Engineer: Which surface of the target does this antibody Fv cover? The target is a YCII-related domain-containing protein from Pseudomonadota.

Target sequence: MHIIFLRFGSNRAQASEHAAAHLQWIQQGISSGVFLLAGSLDQAQGGVVLATGIDRAEIERVVAEDPFVAHGIVDAEIRSITPARMAEGMAALLRDVDESAAAG

Starting design: VH: EVQLVQSGAEVKKPGSSVKVSCKASGGTFSNYAYSWVRQAPGQGLEWMGGIFPLLGTTNYAQKFQGRVTITADESTSTAYMELSSLRSEDTAVYYCARGHLRFLSPISWGQGTLVTVSS VL: NFMLTQPHSVSESPGKTVTISCTRSSGKIWWYPVYWYQQRPGSAPTTVIYRSRTRASGVPDRFSGSIDSSSNSASLTISGLKTEDEADYYCQSSDNPGYILVFGGGTKLTVL

A model of the two together, with the target as the first chain:
């Protein structure tokens, strides 16, 4: 599972110019099933994406294709984690956890 | 742990319909997606469609649109595939398969159901 | 609206390594997780690799999956070949909305 922070960087002023392409990138991620959630950070600091279903090398390529990343509108930080304990129902969403080790 | 048990072999006449069942065990039924995949004799695997029982949404391969109906019954943990207007070309082994909640891609496979269409 | 292309057959000797390719005709393959299935004659398919690289439970570590971005392809690699590895192998991926599945044509692996 990957937690992707997309914090506004030096070219933030260009965001409106690339907003439609950025939204298409988000929609592709949701449609492909790679993105679980995309949302905004508080106080307009940028966005966050939760992703699963591909490994670190692939998610780095996916993130590099974000028009906001490519144009320096946001700086990306990817935190890869192995989920170990989770609320009821979350294991089916993530599928990054060994089914025999999933705790209830 | 996961088992997908399908209904038995069927022999059908052209123009009729067939409904194949797939009973799932292991885990909560609605936490998974279910696909139907067929294989004609000597041929490769062909995806027909699938269902996400939690939302009740279905997706069909364009080739089968209008002839295939996929349903699910959570109370019996059973998925169904009905194929209508059968032709001899529909003679195949029909597999159900279980994926993740958000992915139709098979992880676990049923044993297969032979459907023979002959006059 | 895409195809997955596999070689029709591959062969190699016991103890050697074989690689089966799966090339996606459109869309960037790293967006669309690739699954690999093994099917022995007369049997249902079984899952070998899911999410492009992850071995299914009970699959030996001599099976591995990879992605090659430059050729827009996935590969299944089987090292230390055994005679029981002789089977048909299928790759599978999804389209852009993620709700339509496509299988490759399958590859017959012969272990000589």
């Amino acid at each position: 599972m990957h937690i992707i922070f997309l914090r506004f960087g030096s070219n933030r002023a260009q965001a409106s110019e690339h907003a439609a392409a950025h939204l298409q990138w988000i929609q592709q991620g949701i449609s492909s099933g790679v993105f679980l959630l995309a949302g905004s950070l508080d106080q307009a600091q940028g966005g966050v994406v939760l992703a699963t279903g591909i490994d670190r090398a692939e998610i780095e390529r996916v993130v590099a294709e974000d028009p906001f990343v490519a144009h320096g509108i946001v700086d990306a930080e990817i935190r890869s984690i192995t989920p170990a304990r989770m609320a009821e129902g979350m294991a089916a969403l993530l599928r990054d956890v060994d089914e025999s080790a999933a705790a209830g | 742990e996961v088992q997908l048990v399908q209904s038995g072999a069927e022999v059908k006449k052209p123009g009729s319909s067939v409904k194949v069942s797939c009973k799932a065990s292991g885990g909560t039924f609605s936490n998974y997606a279910y696909s139907w995949v067929r294989q004609a004799p000597g041929q490769g695997l062909e995806w027909m469609g699938g269902i996400f029982p939690l939302l009740g949404t279905t997706n069909y391969a364009q080739k089968f649109q209008g002839r295939v109906t996929i349903t699910a019954d959570e109370s019996t943990s059973t998925a169904y595939m009905e194929l209508s207007s059968l032709r001899s070309e529909d003679t195949a082994v029909y597999y159900c398969a279980r994926g993740h909640l958000r992915f139709l891609s098979p992880i676990s496979w049923g044993q297969g159901t032979l459907v023979t269409v002959s006059s | 609206n895409f195809m997955l292309t596999q070689p029709h057959s591959v062969s190699e000797s016991p103890g050697k390594t074989v690689t089966i390719s799966c090339t996606r005709s459109s869309g960037k393959i790293w967006w669309y997780p690739v699954y690999w299935y093994q099917q022995r004659p007369g049997s249902a398919p079984t899952t070998v690799i899911y999410r492009s690289r992850t071995r299914a439970s009970g699959v030996p570590d001599r099976f591995s999956g990879s992605i090659d971005s430059s050729s827009n392809s996935a590969s299944l690699t089987i090292s230390g070949l055994k005679t029981e590895d002789e089977a048909d192998y299928y790759c599978q991926s999804s389209d852009n909305p993620g709700y339509i599945l496509v299988f490759g044509g399958g590859t017959k692996l012969t272990v000589l």

Analyst: It covers a patch of helices and loops where hydrophobic residues lie beside acidic ones. Numbering each chain sequentially, the light chain meets target W25, F35, V62 and nearby carboxylates, while CDR-H3 reaches target G33, A92 and L93. All structures and binding outcomes here are computed, not measured.

Engineer: What does light W31→R/N96→D do in the first round?

Analyst: The modelled interface deteriorates sharply. Light W31 in CDR-L1 originally nestles among target W25, Q28, G29, F35 and V62, whereas light N96 in CDR-L3 only grazes the surface. Losing the aromatic ring is the likelier cause, but the variant cannot be placed reliably.

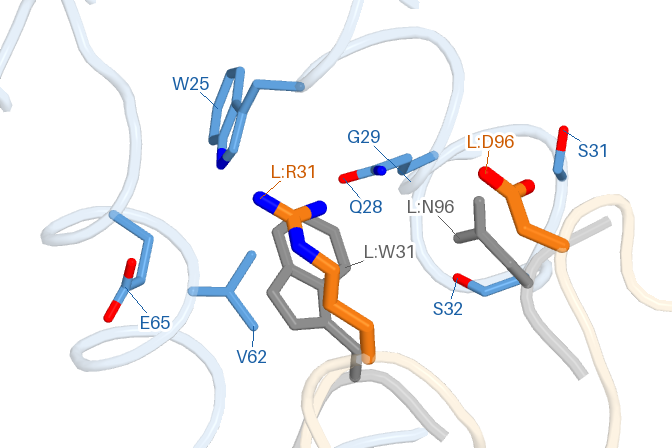
Light W31→R/N96→D near target W25, Q28, S31 and V62, with old side chains gray, new ones orange and target residues blue. These views use one predicted model apiece and draw its polar contacts as dashes; the text goes by what most predictions agree on, which may be fewer bonds.

Engineer: And heavy F103→L?

Analyst: Computed binding goes down. This CDR-H3 phenylalanine rests on target G33. A flat ring may cover glycine's exposed backbone better than branched leucine, whose position is uncertain.

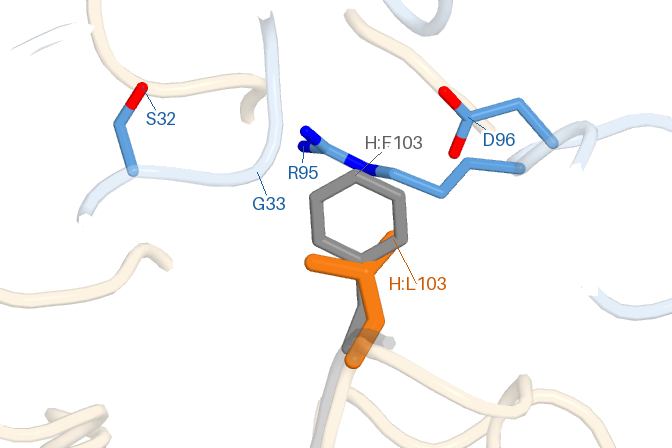
Heavy F103→L beside target S32, G33, R95 and D96.

Engineer: How about heavy L101→F/R102→H?

Analyst: It underperforms badly in silico. In the starting CDR-H3, heavy L101 touches target A92 and L93, while heavy R102 hydrogen-bonds to the target G33 backbone and lies against L36 and L93. Histidine may lack the reach, or phenylalanine may crowd the loop; no dependable pose settles it.

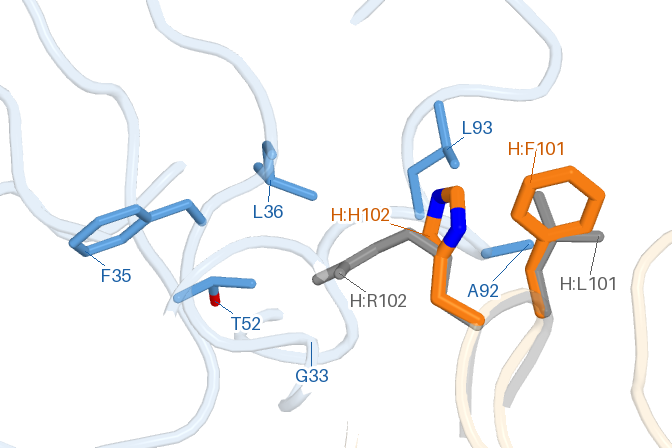
Heavy L101→F/R102→H overlaid on the earlier pose, near target G33, L36, A92 and L93.

Engineer: What comes of heavy H100→W/R102→W?

Analyst: The variant is predicted to bind more weakly. Bulky rings replace both the histidine against target R95 and the arginine bonded to target G33. They may fit poorly, though their contacts are unresolved.

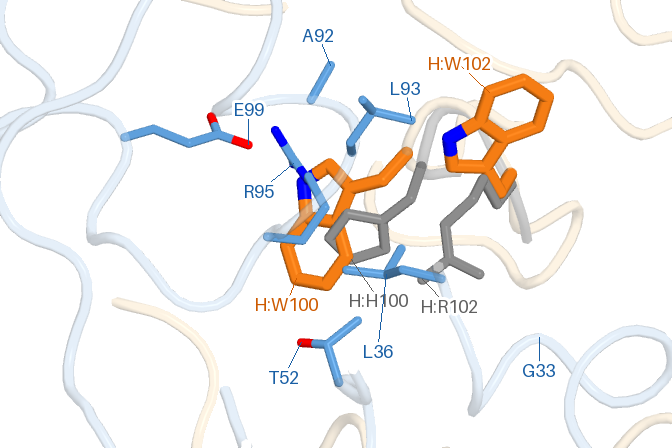
Heavy H100→W/R102→W overlaid on the earlier pose, near target G33, L93 and R95.

Engineer: Heavy L101→T/light Y32→E?

Analyst: The modelled interface deteriorates. The original residues touch target A92 and L93, and target S32, respectively. With no trustworthy new pose, I can only suggest that trading a CDR-L1 ring for negative charge suits this acidic target poorly.

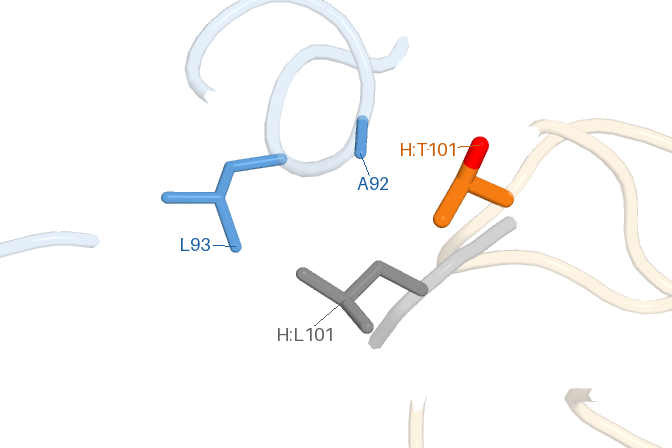
Heavy L101→T beside target A92 and L93.

Engineer: What about heavy N31→W/light W30→K?

Analyst: Computed binding goes down steeply. Heavy N31 in CDR-H1 starts against target A92. Light W30 in CDR-L1 spans target E58, R61, V62 and E65, hydrogen-bonding to E65. Lysine complements the acids but probably cannot replace that broad ring. The new arrangement is unclear, and either substitution could be responsible.

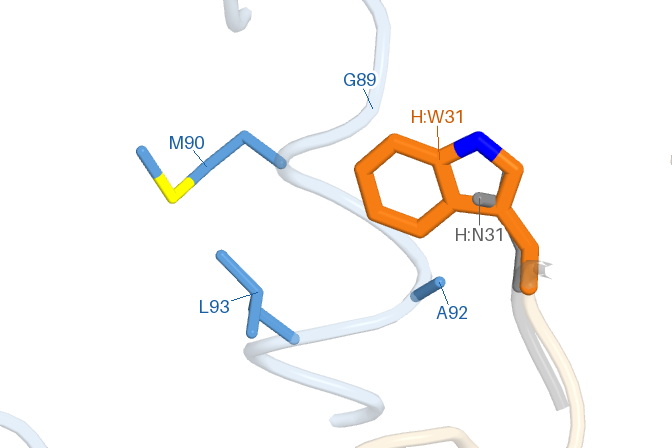
Heavy N31→W overlaid on the earlier pose, near target G89, A92 and L93.

Engineer: And heavy R102→V/light P33→E?

Analyst: This pair is predicted to bind far more weakly. Valine cannot make arginine's side-chain hydrogen bond, and glutamate puts charge where the CDR-L1 proline meets hydrophobic target I54. Both explanations are tentative without a reliable pose.

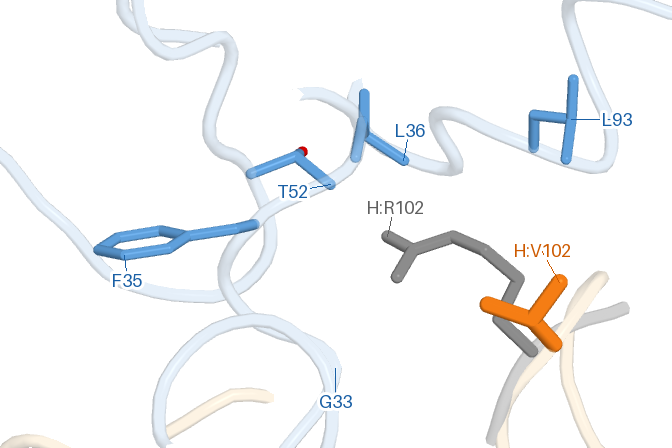
Heavy R102→V overlaid on the earlier pose, near target G33, L36 and L93.

Engineer: How does heavy R102→S/light P97→G fare?

Analyst: In silico, it underperforms by a wide margin. Its placement is uncertain, but serine is probably too short for arginine's contacts. Light P97 only brushes target S31 and S32, although glycine could loosen CDR-L3. The starting design remains the best design so far.

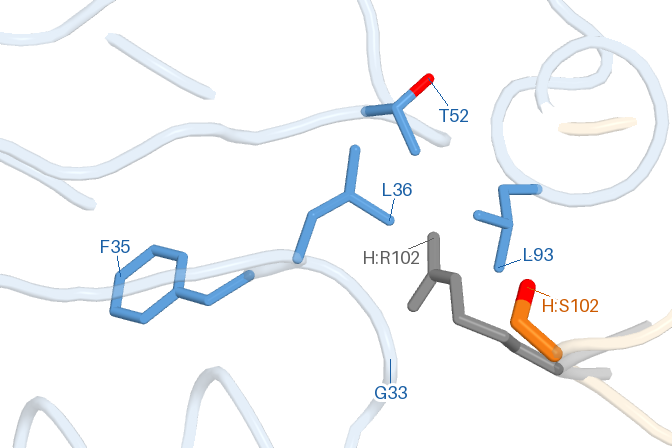
Heavy R102→S overlaid on the earlier pose, near target G33, L36 and L93.

Engineer: What does heavy L101→G do?

Analyst: The modelled interface improves, making this the best design so far. Glycine gives up leucine's packing on target A92 and L93, but neighbouring heavy R102 gains a backbone-to-backbone hydrogen bond with target A92, while losing contact with L36. Heavy F103 picks up target D96, and light W31 target V34. Glycine may let the loop settle in a way that leucine, phenylalanine and threonine do not.

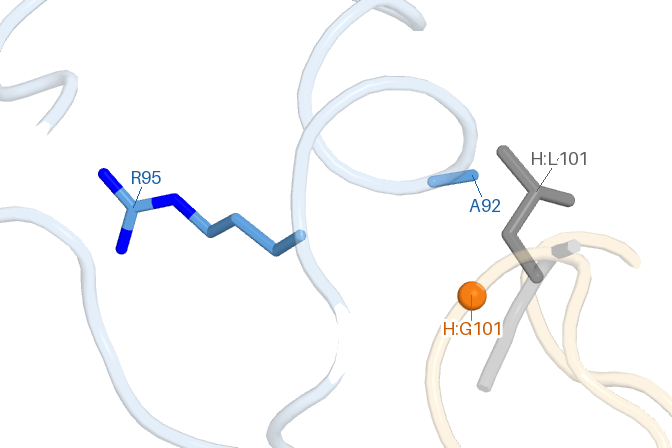
Heavy L101→G near target A92 and R95, with the old binder overlaid on the new pose.

Engineer: On that background, light R53→E/P97→L?

Analyst: Computed binding goes down. Light R53 in CDR-L2 forms a salt bridge with target E58; glutamate instead brings like charge close to target D55 and E58. Repulsion plausibly outweighs the new backbone hydrogen bond between light L97 and target S31.

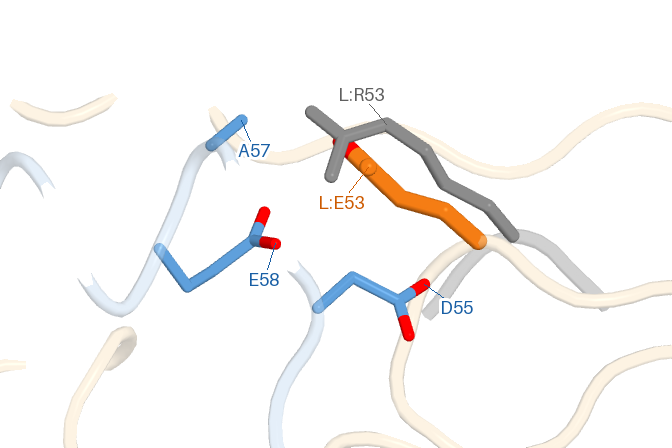
Light R53→E beside target D55, A57 and E58.

Engineer: And light N96→S?

Analyst: Computed binding is essentially unchanged, and the substitution is not kept. Both side chains merely skim target S31 and S32, so little seems at stake.

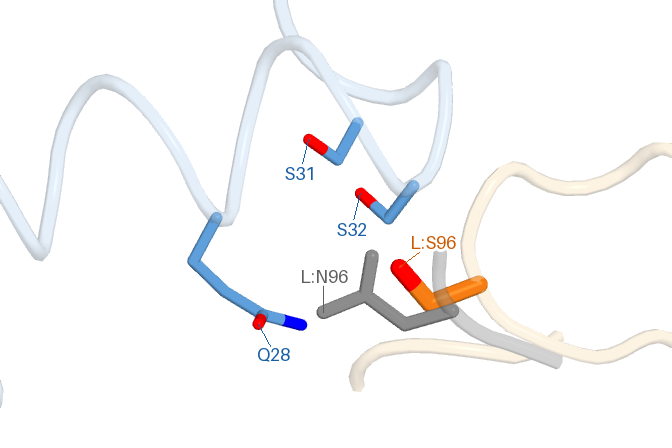
Light N96→S beside target Q28, S31 and S32.

Engineer: What happens with heavy H100→L/light S52→N?

Analyst: It outperforms the best design so far in silico, and both substitutions carry forward. Leucine keeps histidine's current contacts with target D96, V97 and D98 and adds R95. Light N52 in CDR-L2 just reaches target E58, where serine has no steady contact. Hydrogen bonds also appear from heavy Y32 to target R95 and from light Y50 to the target D98 backbone. A closer fit along that stretch may explain the gain, but neither substitution is isolated.

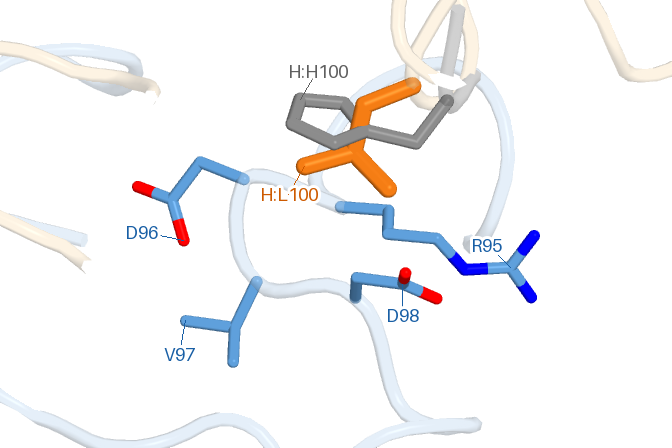
Heavy H100→L beside target R95, D96, V97 and D98.

Engineer: How about light W31→Y/R51→Q?

Analyst: The modelled interface deteriorates severely. Tyrosine retains the hydrogen bond to target E65 but loses W25, G29, V34 and F35. In CDR-L2, glutamine forfeits arginine's salt bridges with target D55 and D96 and its bond to the D96 backbone. Reduced packing and lost charge pairing could both contribute.

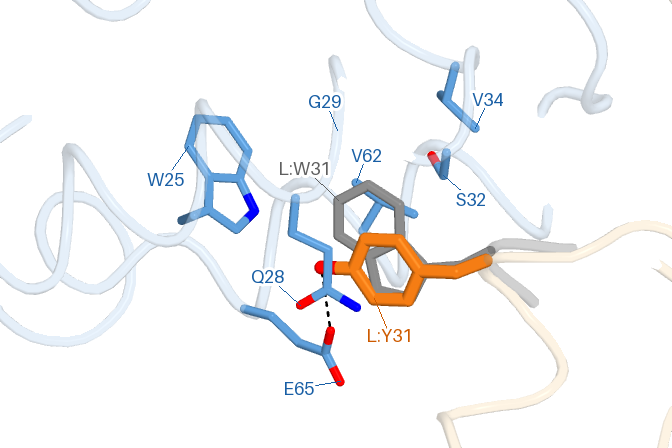
Light W31→Y among target W25, Q28, G29, V34, V62 and E65.

Engineer: Heavy I107→Y/light N96→S?

Analyst: This is predicted to bind more tightly and becomes the best design so far. In CDR-H3, isoleucine hardly reaches target D98, whereas tyrosine lies against it and forms a hydrogen bond. Light 96 touches target S31 either way. Since serine alone is neutral in an earlier round, tyrosine probably supplies the gain.

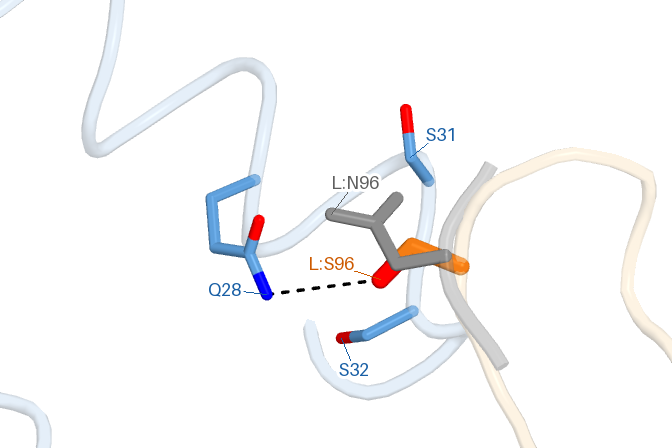
Light N96→S near target Q28, S31 and S32.

Engineer: And light W30→N?

Analyst: Computed binding goes down sharply. Asparagine hydrogen-bonds to target E58 but surrenders tryptophan's packing along the helix from E58 to E65. Both light 30 and light W31 lose their hydrogen bonds to target E65. As the lysine variant also suggests, polar groups seem a poor replacement for this ring.

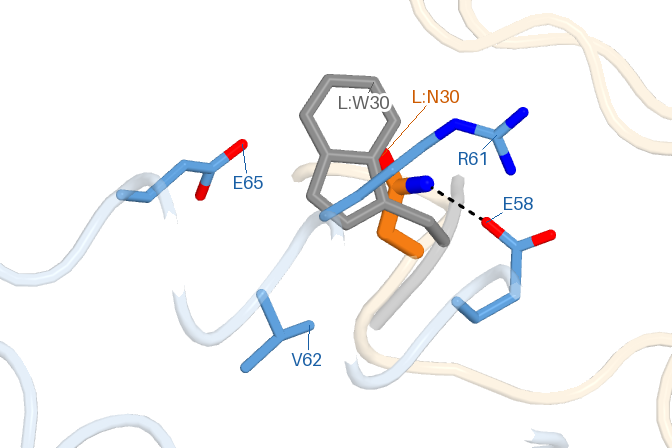
Light W30→N beside target E58, R61, V62 and E65.

Engineer: Which design is best overall?

Analyst: The one carrying heavy H100→L/L101→G/I107→Y and light S52→N/N96→S. It far outperforms the start in silico, with a confidently predicted interface.

Final design: VH: EVQLVQSGAEVKKPGSSVKVSCKASGGTFSNYAYSWVRQAPGQGLEWMGGIFPLLGTTNYAQKFQGRVTITADESTSTAYMELSSLRSEDTAVYYCARGLGRFLSPYSWGQGTLVTVSS VL: NFMLTQPHSVSESPGKTVTISCTRSSGKIWWYPVYWYQQRPGSAPTTVIYRNRTRASGVPDRFSGSIDSSSNSASLTISGLKTEDEADYYCQSSDSPGYILVFGGGTKLTVL

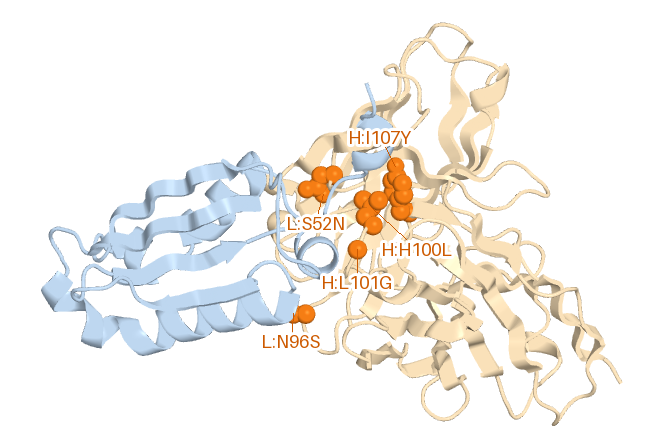
The final complex, with the target pale blue, the binder pale orange and side chains differing from the start as orange spheres.

Engineer: So what does this target want from a binder?

Analyst: The predictions favor tryptophans at light 30 and 31 to cover the helices and bond to target E65, and arginines at light 51 and 53 to pair with target D55, E58 and D96. In the heavy chain, they favor leucine at 100, glycine at 101, arginine at 102 reaching the target backbone, phenylalanine at 103, and tyrosine at 107 facing target D98. Evidence is cleanest for light 30 and heavy 101 and 103, because the others change only in pairs. The predictions argue against shrinking the tryptophans, replacing heavy R102, or placing negative charge beside the target's acids.